Nanobody variants against an HTH arsR-type domain-containing protein

The binder covers a mixed surface of strands, neighbouring loops and short stretches of helix on an HTH arsR-type domain-containing protein from Gammaproteobacteria. Every structure and outcome here is computed, and none has been checked by experiment.

Target sequence: MDSIESAKVLKELGHPERLRVFQELSDVGLEGITVGELRDRLKLNGSTLSNYLSNLVAVNLVVQVREGKSIRCTANYDTFDAAFDYIRRNCGKCPATY

Starting nanobody (VHH): EVQLVESGGGLVQAGGFLRLSCELRGSTSSTNNIAWFRQAPGKEREFVAGMFAGTRYAEFVKGRFTISRDNAKSTVYLQMSSLKPEDTAIYFCARFTGIVTLDDASDYDYWGRGTQVTVSS

In silico complex, binder last:
Amino acid sequence: MDSIESAKVLKELGHPERLRVFQELSDVGLEGITVGELRDRLKLNGSTLSNYLSNLVAVNLVVQVREGKSIRCTANYDTFDAAFDYIRRNCGKCPATY
Amino acid sequence: EVQLVESGGGLVQAGGFLRLSCELRGSTSSTNNIAWFRQAPGKEREFVAGMFAGTRYAEFVKGRFTISRDNAKSTVYLQMSSLKPEDTAIYFCARFTGIVTLDDASDYDYWGRGTQVTVSS
């Protein structure tokens, strides 16, 4: 991942509600959760959640899989890790264990 | 922008094993959203295994194949064991963005050229 890709990922996470969406997906784990269930947990209206998910999908922070009439969302930990690893590698004083 | 390069195919006897590699090249090297498909002569491409946020396998795999990755090498692997003559096909890696139906080849945006696997009896 280069600086341009990392910046796009960080930009999308730099929004409080999109960060909240990503954190909820991360807490759910690799099984993921449907858009409808995610909407209910976060108490967001459908159009607002759809916009947030679209932004997160565009930078590969979220993966969406169609299951009949439902869409299942999962957090993409590899994209998240790659963006923060880019920052860590370019940090001369970052702790080695993080 | 994105290139997918398969390797590792070849001729093997039934019961044998092969490891296929899919190297990702281009502006992004993320190994997410990668799947293996296969196409036997006269048939449509069919889903084999996928690396999404977790792993998914077609039912015909039945534990014989394992998908894995090495992010340092930007490579996705398909470890194939207990090979059967019906596994003979061209194996492709493919990448998607956005929404996917896992076994719908038309939802995948980028494809490699494929690598031939031939299993003799």

Residues are numbered sequentially along each chain, with no antibody scheme. At the start, the binder's CDR3 lies along the target's strands: F96 rests on V63, I99 on Q64, R66 and I71, and V100 and L102 on V65, while V100 pairs its backbone with Q64 and R66. In CDR1, N32 hydrogen-bonds to the target's N76 and D78, and N33 to its N60. Framework R69 forms a salt bridge with target D78. Each variant is built on, and compared with, the best design so far, called the template. Replacements are always in the binder.

Swapped into the template, F to Y at position 96 leaves predicted binding about the same. This CDR3 ring packs against target V63 with or without the hydroxyl, which suggests that the ring is the useful part. Nearby contacts rearrange without net benefit, and the template stays.

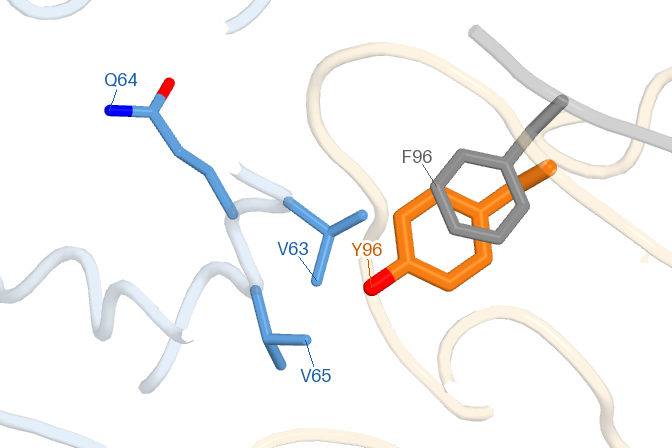
F to Y at position 96 near target V63, Q64 and V65, with the old side chain gray, the new one orange and target residues blue. Dashes in these pictures mark polar contacts in a single prediction; the description keeps to bonds found in a majority of the models.

The variant with N to R at position 33 and G to A at position 98 is predicted to bind worse. In the template, N33 hydrogen-bonds to target N60, and G98 in CDR3 grazes V57 and Q64. The variant cannot be placed reliably on the target. Either larger side chain might crowd the interface, but their effects cannot be separated, and neither is kept.

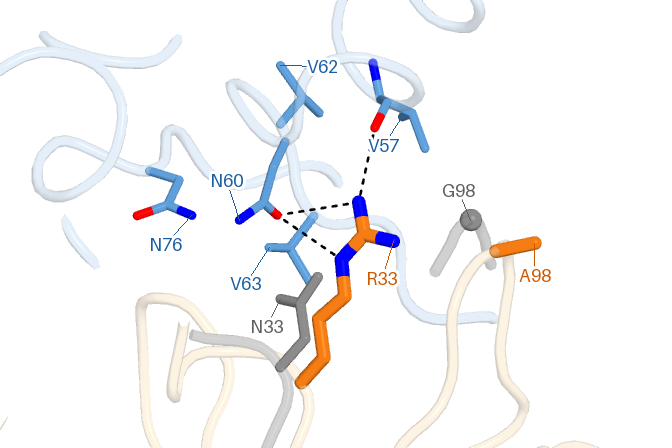
N to R at position 33 and G to A at position 98, with target V57, N60, V63 and N76.

The binder is altered by T to S at position 28, and its modelled grip is unchanged. The threonine in CDR1 only brushes target E5, whereas serine hydrogen-bonds to it. A bond at the rim probably gains little over bonding to water. The template keeps threonine.

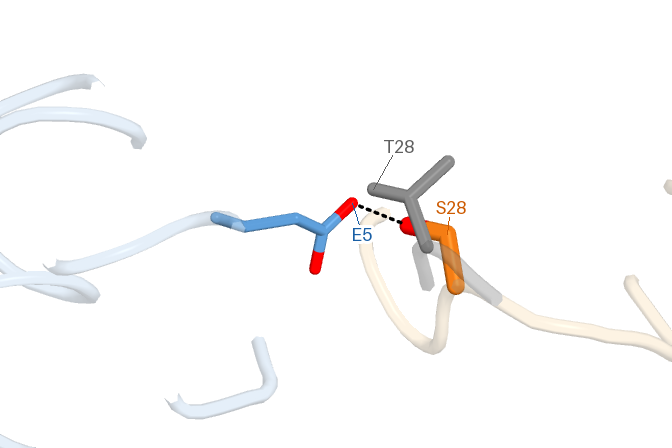
T to S at position 28, beside target E5.

With F to Y at position 96 and T to H at position 101, the binder is likely looser than the template. F96 had packed on target V63 and T101 had lightly touched R66, but no dependable pose emerges for the variant. Since Y96 alone is neutral, suspicion falls on the bulkier histidine in CDR3, or on the combination. Both are dropped.

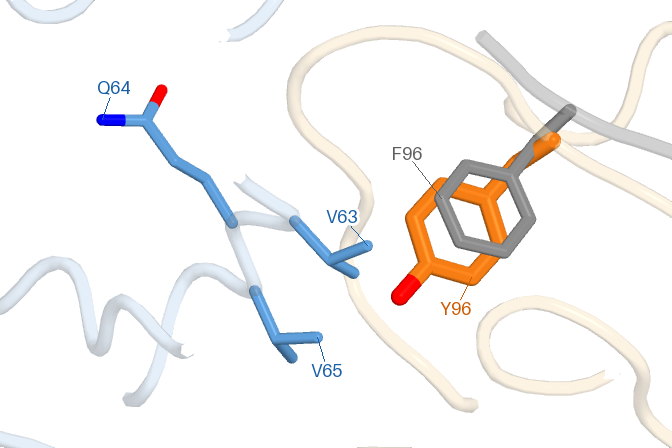
F to Y at position 96, with target V63, Q64 and V65.

Introduced together, N to Q at position 32 and F to I at position 52 greatly boost predicted binding. N32 had bonded to target N76 and D78. Glutamine, one methylene longer, reaches the backbone of A75 and Y77 while still lying against N76. Around it, binder S30 gains a hydrogen bond to N76, and T31 bonds to D78 through backbone and side chain, although N33 loses N60. In CDR2, position 52 merely trades a faint contact with target V63 for one with V65. The contacts point toward CDR1, but this variant cannot divide the credit. It becomes the template.

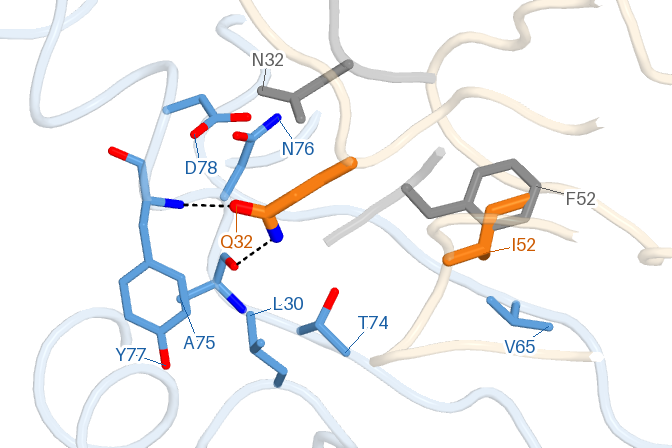
N to Q at position 32 and F to I at position 52, with target V65, A75, N76, Y77 and D78.

The Q to W variant at position 32 is expected to bind worse. Tryptophan still packs on target N76 but lacks the bonds to the A75 and Y77 backbone, and the bonds from binder S30 and T31 disappear too. A rigid ring seems a poor substitute for a flexible amide here, so glutamine stays.

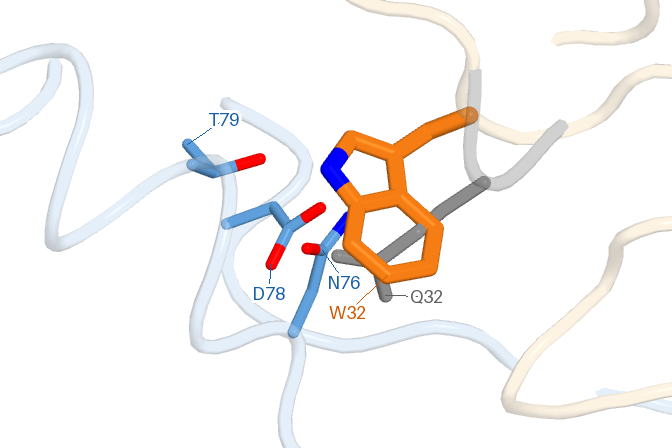
Q to W at position 32, with the old binder laid onto the new pose and target N76, D78 and T79.

The binder takes S to T at position 29 and N to Y at position 33, and its predicted grip loosens. S29 had skimmed target D78 and A82, while threonine has no stable contact. Y33, in place of a slight touch on N60, packs on V63 and N76 and hydrogen-bonds to T74. Yet binder S30 and T31 lose their bonds to N76 and D78, which may outweigh those gains. Neither replacement is kept.

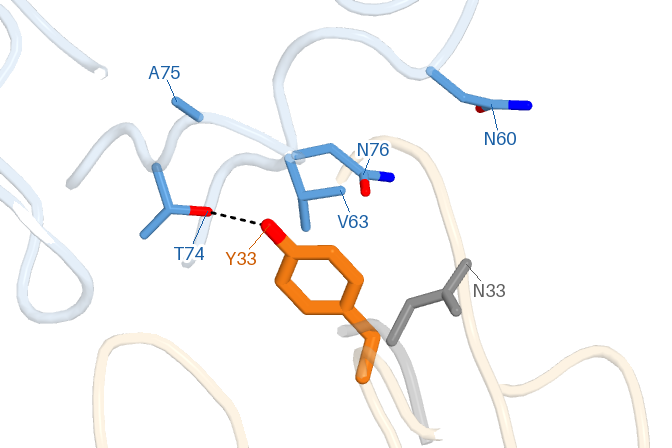
N to Y at position 33, with target N60, V63, T74 and N76.

For T to V at position 31 with A to G at position 53, binding is likely weaker than the template's. Valine has threonine's shape without its hydroxyl, and both the side-chain and backbone bonds to target D78 vanish. In CDR2, glycine retains only L30 and T74 among the target residues that alanine grazed. Bonds from binder S30, N71 and T101 also go. Losing a donor beside an aspartate is a plausible cause, though not an isolated one. The template stands.

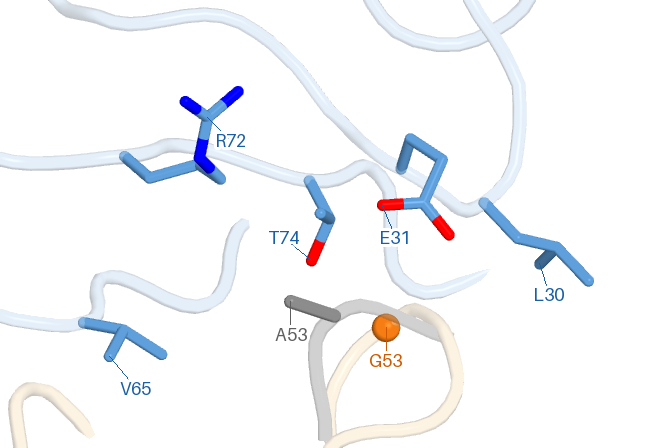
A to G at position 53, with target L30, E31, V65, R72 and T74.

Placed in the template, T to I at position 28 makes no clear difference to predicted binding. Neither side chain holds a lasting contact with the target. Binder N33 picks up a hydrogen bond to target N76, but the variant is not carried forward.

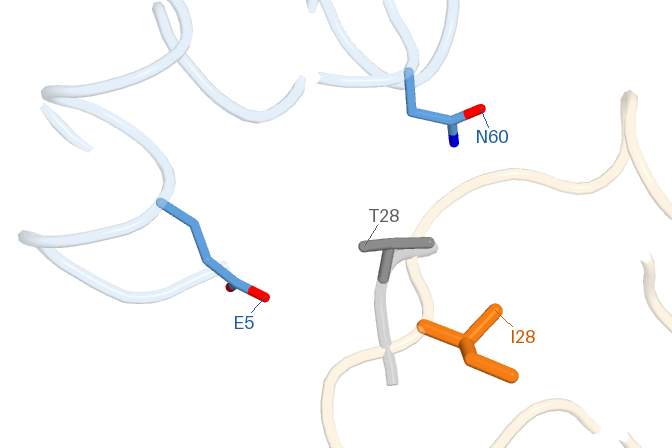
T to I at position 28, with target E5 and N60.

The S to F variant at position 29 is predicted to bind better. Serine had brushed target D78 and A82, and the ring only brushes D78. N33 gains a bond to target N76, but it also did so in the preceding neutral variant, so the contacts do not explain the gain. F29 joins the template.

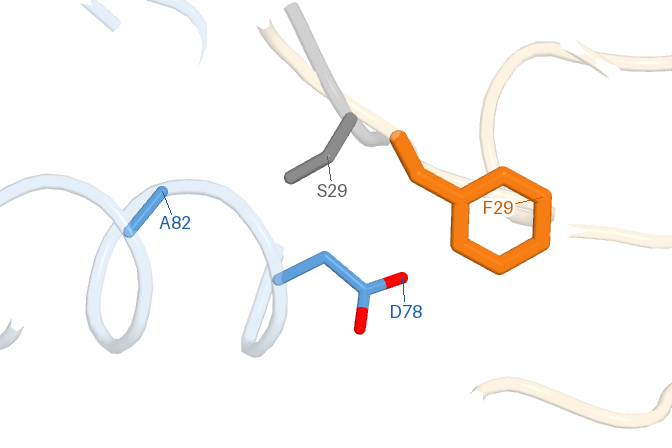
S to F at position 29, near target D78 and A82.

The binder is changed by I to Y at position 99 and D to A at position 107, and its modelled grip loosens sharply. In the template's CDR3, I99 packs on target Q64, R66 and I71, and D107 forms a salt bridge with R66. The variant has no trustworthy pose. Alanine removes the countercharge and tyrosine may be too large, so either could be responsible. Both are discarded.

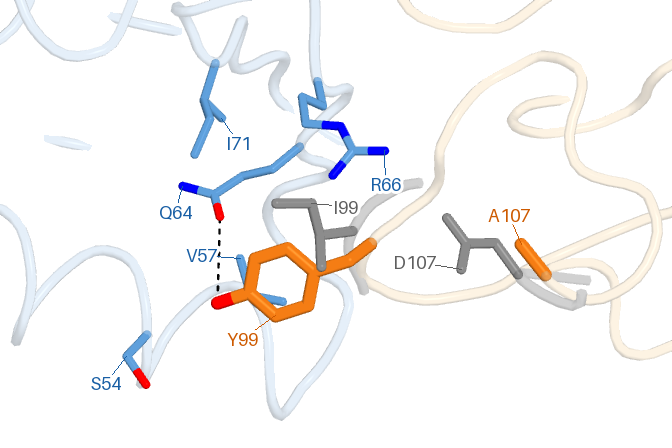
I to Y at position 99 and D to A at position 107, with target Q64, R66 and I71.

With T to I at position 28, now alongside F29, the binder is likely tighter than the template. Threonine had grazed target M1, and isoleucine has no steady contact. Its neighbour F29, however, now packs on target M1, T79 and A82, while binder I52 eases off V65. The same replacement was neutral beside S29, so it probably acts indirectly, helping the loop present the ring to these nonpolar groups. I28 enters the template.

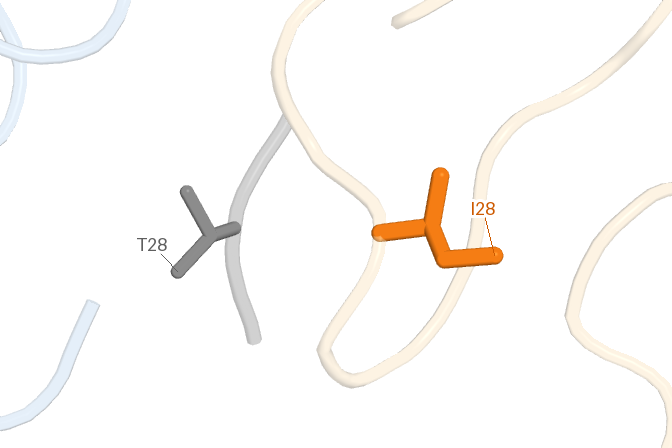
T to I at position 28, with the old binder laid onto the new pose and no target residue near enough to draw.

Returning Q to N at position 32 impairs predicted binding. Asparagine bonds to target N76 instead of the backbone of A75 and Y77, and binder F29 slips off T79. With the amide chemistry unchanged, reach is the likely difference. This isolates a contribution from glutamine, which is retained.

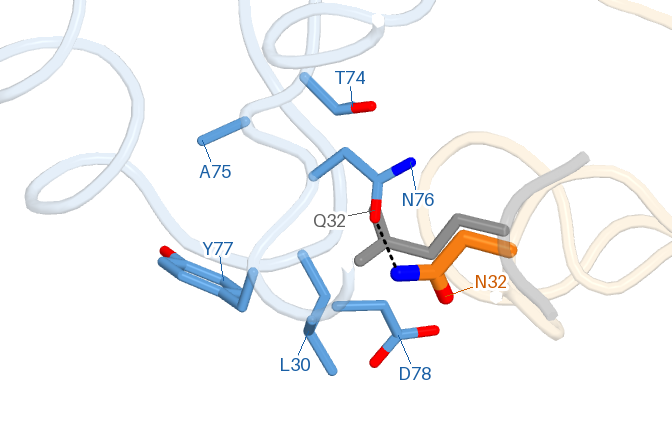
Q to N at position 32, with target A75, N76, Y77 and D78.

The L to V variant at position 102 is expected to bind about the same. Leucine packs on target V65, whereas the shorter valine hardly reaches it, and binder R56 loses its salt bridge to target E31. Both contacts appear to have some slack. The template keeps leucine.

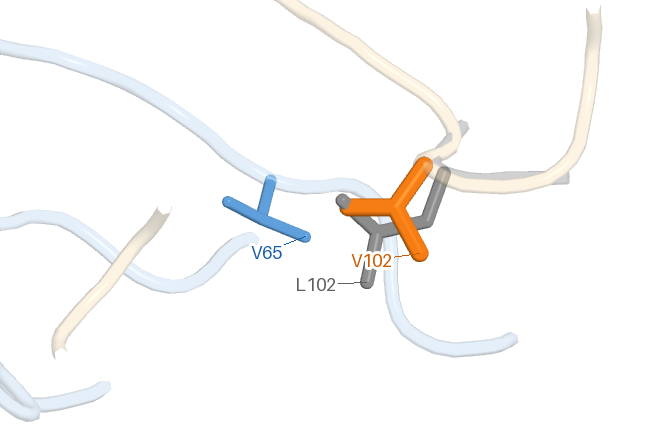
L to V at position 102, beside target V65.

The binder receives N to F at position 33 and L to R at position 102, and its predicted grip is much loosened. F33 exchanges hydrogen bonds to target N60 and N76 for packing on V63, T74 and N76. R102 leaves target V65 and lies against R66, a like charge. The pose shifts, and although binder Q32, I52 and A53 gain packing, F29 loses M1, T79 and A82. Either replacement could drive the shift, and neither is kept.

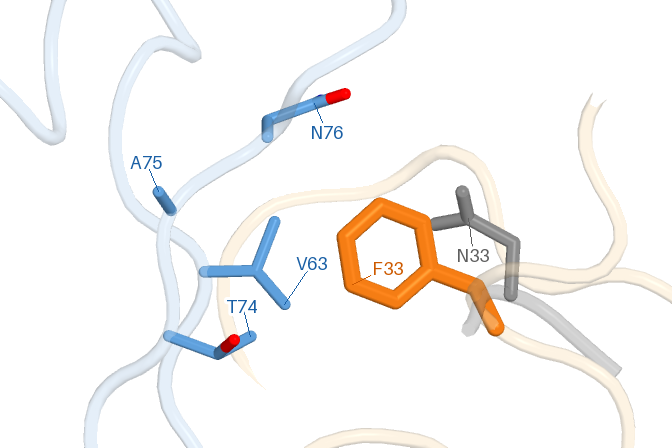
N to F at position 33, with the old binder laid onto the new pose and target V63, T74 and N76.

With I to Y at position 52, the binder is likely far looser than the template. Isoleucine lightly touches target V63 and V65. Tyrosine packs properly on V65, but binder F29 comes away from T79 and A82. The larger ring may gain its local contact at the expense of how CDR1 sits. Isoleucine stays.

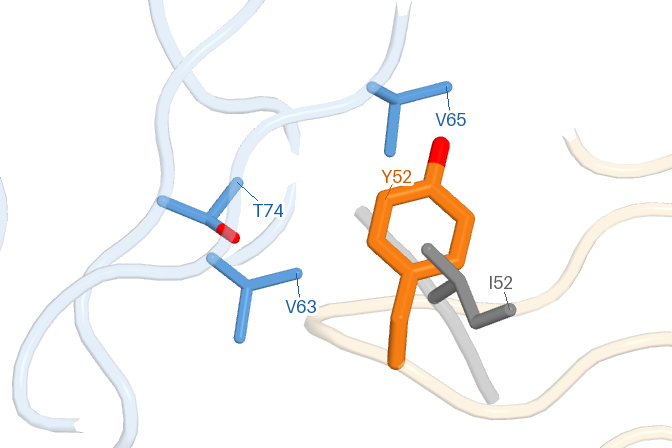
I to Y at position 52, with target V63, V65 and T74.

Swapping S to V at position 30 severely impairs predicted binding. Valine still packs on target D78 but cannot make serine's hydrogen bond to N76, and binder F29 loses M1 and A82. The small hydroxyl side chain probably both bonds to the target and helps position the neighbouring ring. Serine is retained.

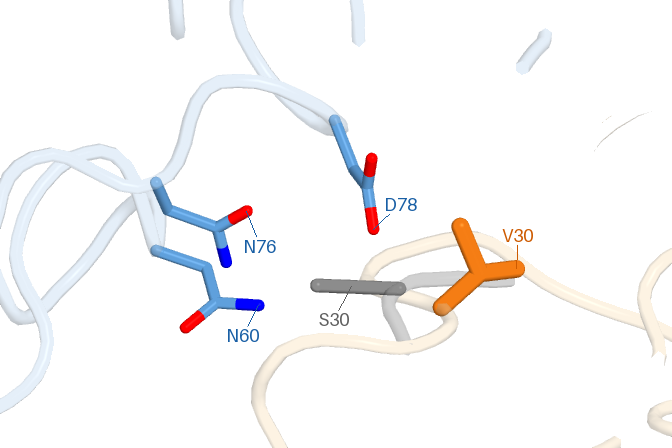
S to V at position 30, with target N60, N76 and D78.

The variant with I to Y at position 52 and I to V at position 99 is predicted to bind far worse. Y52 again turns a light touch into packing on target V65. V99 keeps Q64 and R66 but no longer reaches I71, while binder Q32 gains a backbone bond to D78. Y52 alone already causes a large drop, so the cost of V99 is unknown. The template is unchanged.

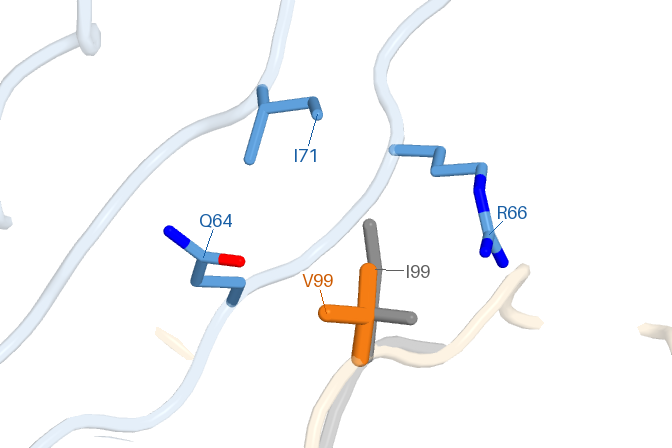
I to V at position 99, with target Q64, R66 and I71.

The best design carries T to I at position 28, S to F at position 29, N to Q at position 32 and F to I at position 52. It is predicted to bind far better than the start, with a confidently modelled interface.

Final sequence: EVQLVESGGGLVQAGGFLRLSCELRGSIFSTQNIAWFRQAPGKEREFVAGMIAGTRYAEFVKGRFTISRDNAKSTVYLQMSSLKPEDTAIYFCARFTGIVTLDDASDYDYWGRGTQVTVSS

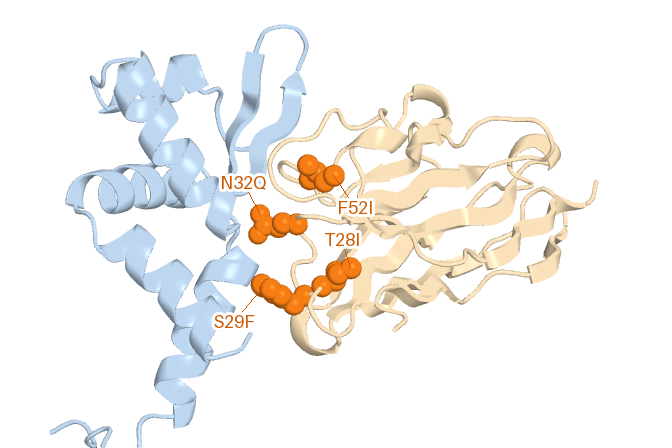
The whole final complex, with the target pale blue, the binder pale orange and side chains that differ from the start as orange spheres.

On this target, the predictions favor a polar CDR1 fitted around the target's A75 to D78. That means serine at binder position 30 for N76, threonine at 31 for D78, and glutamine at 32, long enough to reach the A75 and Y77 backbone. Asparagine at 33 bonds to N60 and N76, and framework R69 and N71 add support at D78. Beside this network, phenylalanine at 29 covers target M1, T79 and A82, apparently helped by isoleucine at 28.

Along the target's strands, the favored design pairs the backbone of binder G98 and V100 with Q64 and R66. It sets an aromatic ring at 96 on V63, isoleucine at 99 against I71, and aliphatic side chains at 100 and 102 on V65, with leucine or valine serving at 102. Target R66 is met by binder T101 and the negative charge of D107, and target E31 and E67 by binder R56.

The predictions argue against valine at 30, asparagine or tryptophan at 32, and tyrosine at 52. Large side chains at 33, 99 or 101, arginine at 102, and loss of the T31 hydroxyl or D107 charge also look unfavorable, though each appears only in paired replacements. Above all, they disfavor extra local packing that comes at the cost of the CDR1 hydrogen bonds or the seating of F29.